Researcher: A tryptophan sits on a helix of our target, a MarR family winged helix-turn-helix transcriptional regulator from Pseudoalteromonas.

The target is: MNESPEDAFAQIVLEIFKVSGMLNTEGDIMAGEFGLSSARWKVLGATAQAAHTLTVSEIARIIGQSRQATQRLVDVMKKDLLLTVTDNPKHKRSKLVILTNKGETIYRQLWNKQLPWAAAGAEALTKSELYSTLSAMKKLSQHFAGN

The starting 94-residue minibinder is: SFAEWILRRLRETRRAAVEYLREGESLILARVYLRKFARSLGNALRLAPENPEEIARAYREVREAVEGDPRLREALREATAYVREEYPGFMRSV

A model of the two together, with the target as the first chain:
Amino acid sequence: MNESPEDAFAQIVLEIFKVSGMLNTEGDIMAGEFGLSSARWKVLGATAQAAHTLTVSEIARIIGQSRQATQRLVDVMKKDLLLTVTDNPKHKRSKLVILTNKGETIYRQLWNKQLPWAAAGAEALTKSELYSTLSAMKKLSQHFAGN
Amino acid sequence: SFAEWILRRLRETRRAAVEYLREGESLILARVYLRKFARSLGNALRLAPENPEEIARAYREVREAVEGDPRLREALREATAYVREEYPGFMRSV
Repeated sequence: MNESPEDAFAQIVLEIFKVSGMLNTEGDIMAGEFGLSSARWKVLGATAQAAHTLTVSEIARIIGQSRQATQRLVDVMKKDLLLTVTDNPKHKRSKLVILTNKGETIYRQLWNKQLPWAAAGAEALTKSELYSTLSAMKKLSQHFAGN
Repeated sequence: SFAEWILRRLRETRRAAVEYLREGESLILARVYLRKFARSLGNALRLAPENPEEIARAYREVREAVEGDPRLREALREATAYVREEYPGFMRSV
């Protein structure tokens, strides 16, 4: 084995990009039944799963996209009646994004569709591999978030 | 584990709801926080059912937080309508 830590890290980065693309394709297939893309599903999920109400900027940070791209997604999703905005009492110029009843229903349906998909994906790895991979991904997220 | 992730979501949404209900002034936002909590409650009952004490404590804490305001009591009732329909045994036990 002639691989340095730097070479191994570079290989990990390339594999992350490859798997990310594959996961976006899987998300597009699952969300397509509801007229959504993977990107819109990420917005829906971030908004639904967060413990607090979120601004567009906060959603962008969670889903890993620019504020501008996220705003465009939110605008489309508002037009489709999946999301609405309300005044932010802490900041006059930033609105809080919340799910509509339609958005809640679609998110619940997607959540139920995602569960068996996740179970099948988990069977591709051993229990040790699952938790080691999760730990490593969280460490990388923290590393790059701190930069 | 997945059950631990589900319970962490329950704890986080419970804390956020109680905090907002204590400090916040918007009934619209209070309803949003209560819906987020209720979703986590339902998920915990479905996906982490071997943790009944923690789930019950979370619900009782939020119920206590709304007890003094009829509008907030109604908001919690509305938000948990699905849970009452799907988990009537739990609702009777708390």

Modeller: All structures and outcomes here are computed, not measured. That tryptophan, W111, meets binder F2, W5, I6 and N43. The binder's second helix also lies along the target's A50 to T53 loop.

Researcher: Is the R46Q candidate predicted to bind worse than the start?

Modeller: No, better, so it becomes the template, the design we build on. On helix 2, arginine hydrogen-bonds to target N112. The shorter glutamine bonds to both N112 and W111, which may explain the gain.

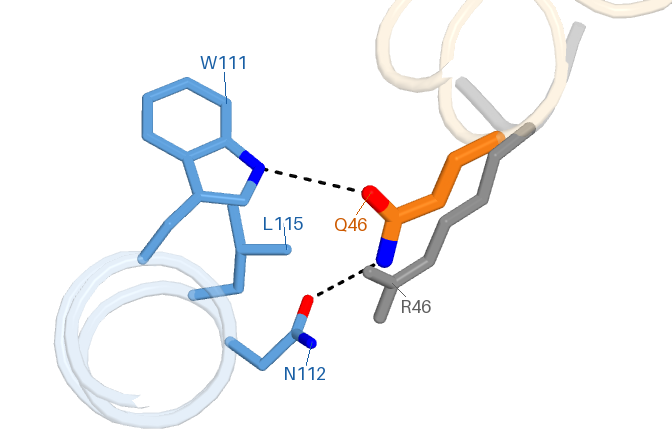
R46Q beside target W111 and N112, with the old side chain gray, the new orange and target residues blue. The close-ups each come from a single predicted structure, whose polar contacts are dashed; the discussion ignores those that don't recur across predictions.

Researcher: Does K36Q make this a better predicted binder?

Modeller: No, a far worse one. This helix 2 lysine hydrogen-bonds to the backbone of target T47 and A50. With glutamine, the binder cannot be placed reliably, suggesting that lysine's reach or charge matters.

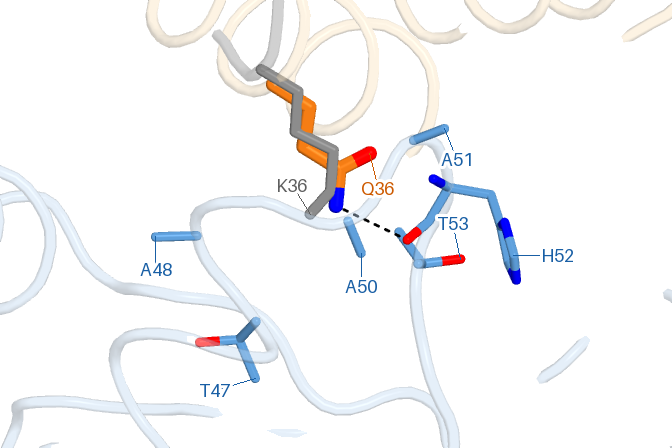
K36Q near target T47, A50 and H52.

Researcher: Does R39V leave predicted binding unchanged?

Modeller: No, it goes down. One turn along, arginine bonds to the backbone of target A48, rests against A48 and Y107, and forms a salt bridge with E104. Valine only grazes Y107 and is probably too short to compensate.

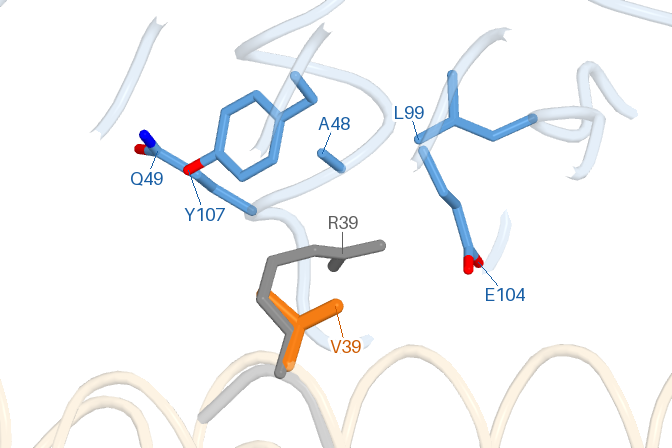
R39V with target A48, E104 and Y107.

Researcher: How would R39I change the modelled interaction?

Modeller: It would strengthen it, and the edit joins the template. Isoleucine gives up the salt bridge but nestles against target A48, E104 and Y107. With one more carbon than valine, it apparently fills the space well enough to outweigh arginine's polar bonds.

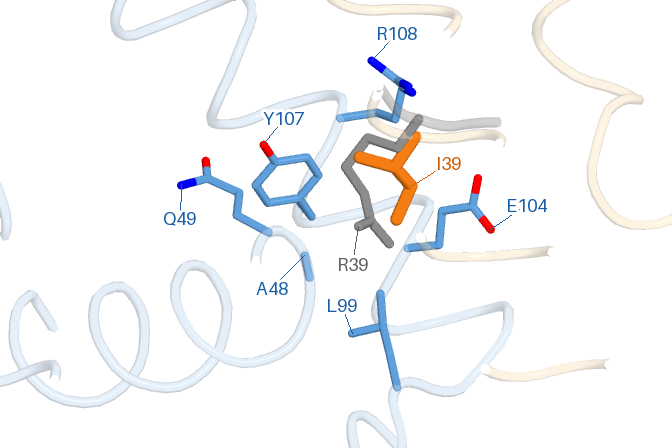
R39I among target A48, E104 and Y107.

Researcher: True or false: A16S+Y33F changes predicted binding very little.

Modeller: False; it deteriorates sharply, leaving no trustworthy arrangement. In the template, binder A16 touches target A51 and H52, and binder Y33 touches target H52 and T53. One edit adds a hydroxyl beside this loop and the other removes one; either could be responsible.

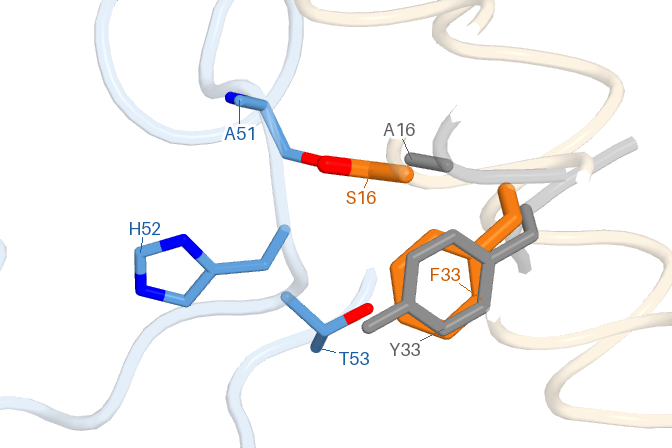
A16S+Y33F beside target A51, H52 and T53.

Researcher: True or false: V32Y+G42D strengthens predicted binding.

Modeller: False; it gets much weaker. On helix 2, tyrosine keeps valine's contacts with target T53 and I98 and adds backbone bonds to T47 and L99. Aspartate pairs with target R108, where glycine had no steady partner. Binder R35 and K36 lose some contacts, perhaps through crowding, but neither edit is isolated.

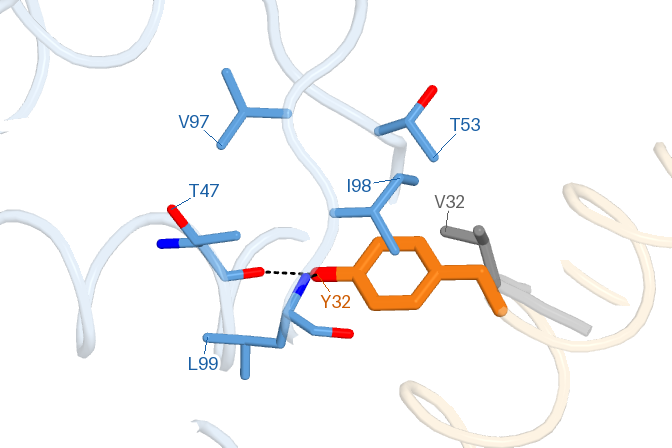
V32Y near target T47, T53, I98 and L99.

Researcher: Is V32L+I39L predicted to bind worse than the template?

Modeller: Yes, far worse, with no dependable placement. Both positions stay hydrophobic, so shape probably matters, either against target T53 and I98 or against A48, E104 and Y107.

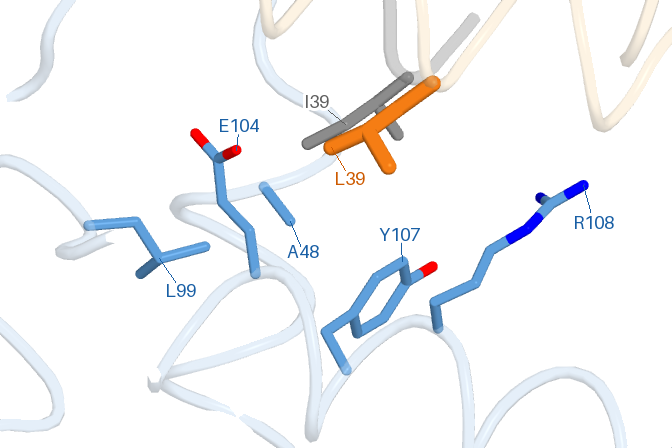
I39L with target A48, E104 and Y107.

Researcher: Does L29H make this a better predicted binder?

Modeller: No, a much worse one. Leucine on helix 2 lies against target P89 and L96, while histidine keeps only P89. A polar ring likely suits this nonpolar patch poorly.

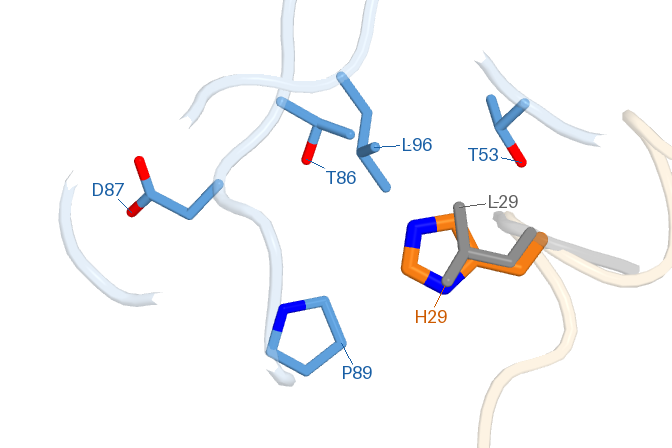
L29H beside target P89 and L96.

Researcher: Does A16L+A79R leave computed binding unchanged?

Modeller: No, it goes down. Leucine keeps alanine's contacts with target A51 and H52, and arginine newly reaches from helix 4 to target N101 and E104. Meanwhile binder L29, V32 and K36 each lose some packing, so the pair may unseat helix 2.

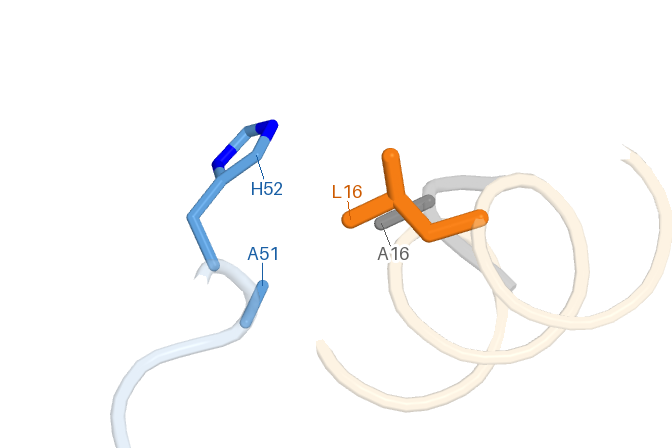
A16L next to target A51 and H52.

Researcher: How would W5L change the modelled interaction?

Modeller: It likely wouldn't, and the template stays. By now this helix 1 tryptophan only brushes target Q49, and leucine makes no lasting contact, so there seems little to lose.

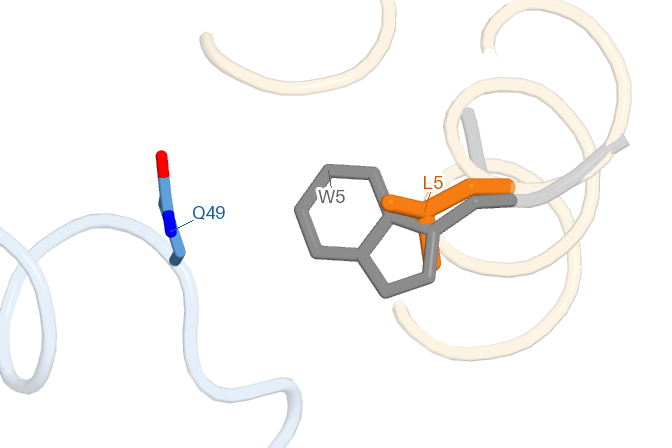
W5L near target Q49.

Researcher: True or false: T13I changes predicted binding very little.

Modeller: False; it deteriorates greatly. Both side chains touch target A51 from helix 1, so that contact doesn't explain it. Packing lost elsewhere, including binder F2 against target W111, hints that the larger residue shifts the binder.

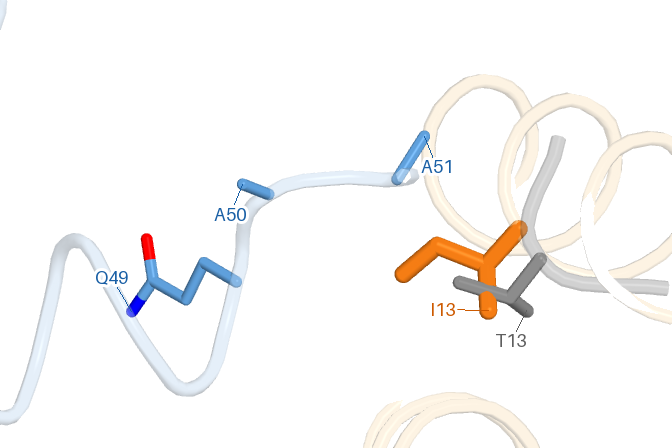
T13I beside target Q49, A50 and A51.

Researcher: True or false: I39R+Y82D strengthens predicted binding.

Modeller: False; it gets weaker. Arginine regains its salt bridge with target E104, and aspartate on helix 4 trades tyrosine's packing against target R108 for another. Undoing the helpful isoleucine could explain the drop; aspartate's share is unclear.

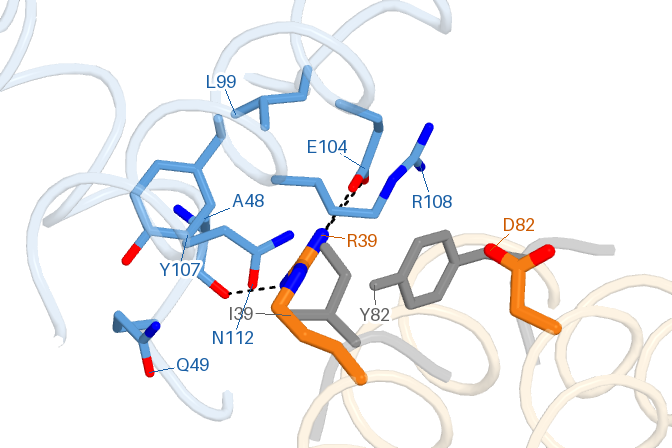
I39R+Y82D with target A48, E104, Y107 and R108.

Researcher: Is V32Y+Q46K expected to bind worse than the template?

Modeller: Yes, far worse, and the complex becomes uncertain. The pair adds bulk beside target T53 and I98 and removes the glutamine bonded to target W111 and N112. Both candidates carrying V32Y fare badly, which casts suspicion on it without proving it.

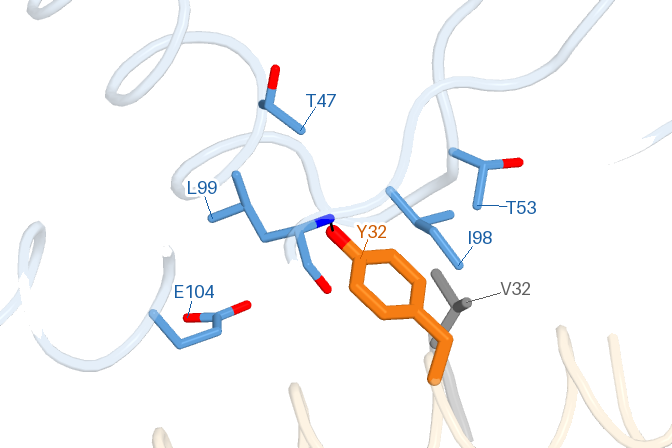
V32Y beside target T53, I98 and L99.

Researcher: Does K36H make this a better predicted binder?

Modeller: No, a far worse one, without a credible bound position. The template's lysine bonds to the backbone of target T47, A50 and H52. Histidine, like glutamine, is shorter and largely neutral, and probably cannot serve those carbonyls as well.

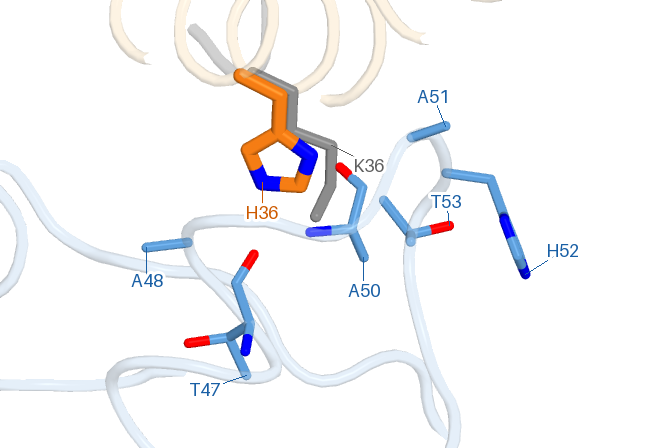
K36H near target T47, A50 and H52.

Researcher: Does G42A leave predicted binding unchanged?

Modeller: Yes, essentially, so glycine stays. It has no steady target contact, and alanine's methyl merely skims target R108.

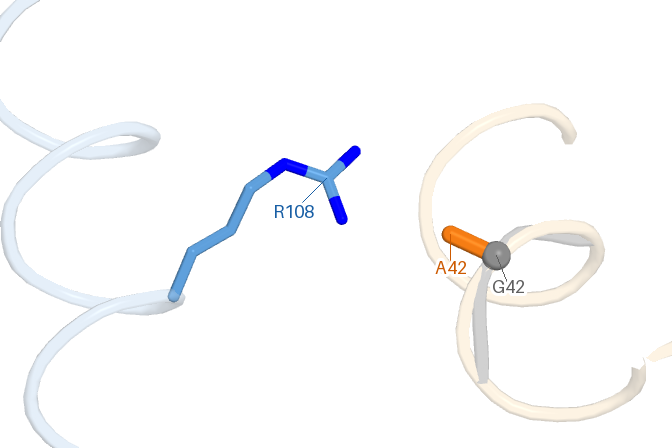
G42A next to target R108.

Researcher: How would L47K change the modelled interaction?

Modeller: It would weaken it. This helix 2 leucine rests against target W111 and L115, which lysine hardly touches. A charged tip is presumably a poor match for that hydrophobic surface.

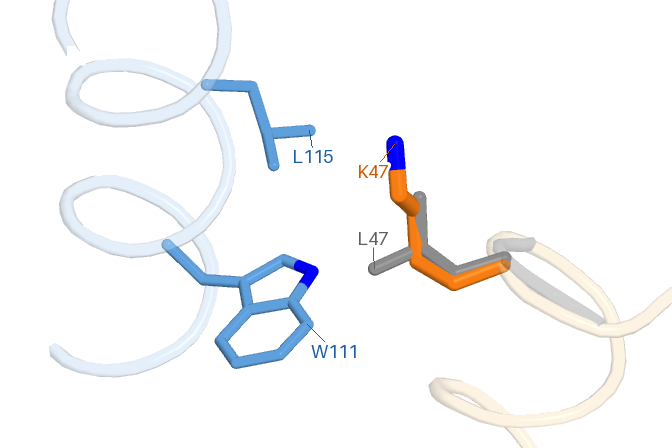
L47K beside target W111 and L115.

Researcher: True or false: N43M changes computed binding very little.

Modeller: False; it falls steeply. Asparagine on helix 2 hydrogen-bonds to target Y107 and W111. Methionine still lies against W111 but makes neither bond, suggesting that packing alone is insufficient here.

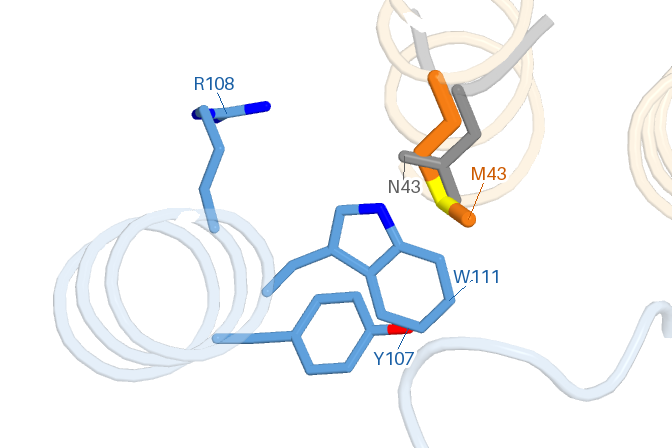
N43M with target Y107 and W111.

Researcher: True or false: F2Y+V32A strengthens predicted binding.

Modeller: True, it improves, and both edits enter the template. On helix 1, tyrosine meets target L115 where phenylalanine met W111. Alanine keeps target I98 but releases T53, which binder K36 now touches, while binder I28 gains target T86. The smaller residue may let helix 2 settle closer, though neither edit can be credited alone.

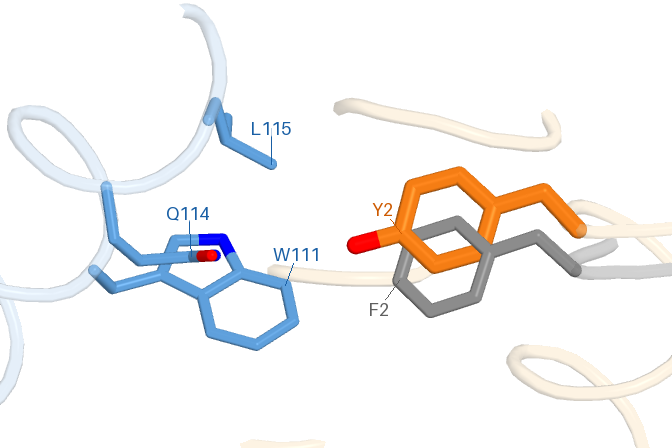
F2Y near target W111, Q114 and L115.

Researcher: Which candidate is best overall?

Modeller: That one, carrying F2Y+V32A+R39I+Q46 in place of R46. It is predicted to bind far better than the start, with a confidently modelled interface.

Its sequence is: SYAEWILRRLRETRRAAVEYLREGESLILARAYLRKFAISLGNALQLAPENPEEIARAYREVREAVEGDPRLREALREATAYVREEYPGFMRSV

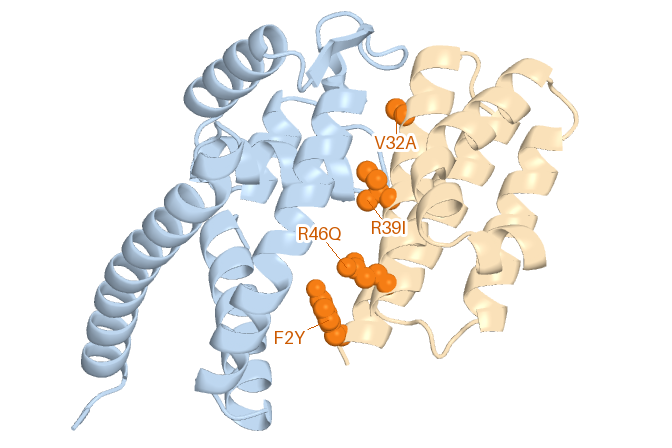
The final complex, with the target pale blue, the binder pale orange and side chains changed from the start as orange spheres.

Researcher: What does this target want from a binder?

Modeller: The predictions favor an interface carried by helix 2. Its polar anchors are lysine at 36 for the backbone of target T47 and A50, asparagine at 43 for target W111, and glutamine at 46 for target W111 and N112. Binder R35 also engages target L99 to E104, though no edit tests it.

For packing, they favor leucine at 29 against target P89 and L96, isoleucine at 39 against target A48, E104 and Y107, and leucine at 47 against target W111 and L115. Alanine at 32 and tyrosine at 2 are supported as a pair.

They argue against shortening binder K36, putting polar residues at 29 or 47, using isoleucine at 13 or methionine at 43, and probably adding bulk at 32. Salt bridges alone are a poor guide: every candidate whose edits introduce one is predicted to bind worse.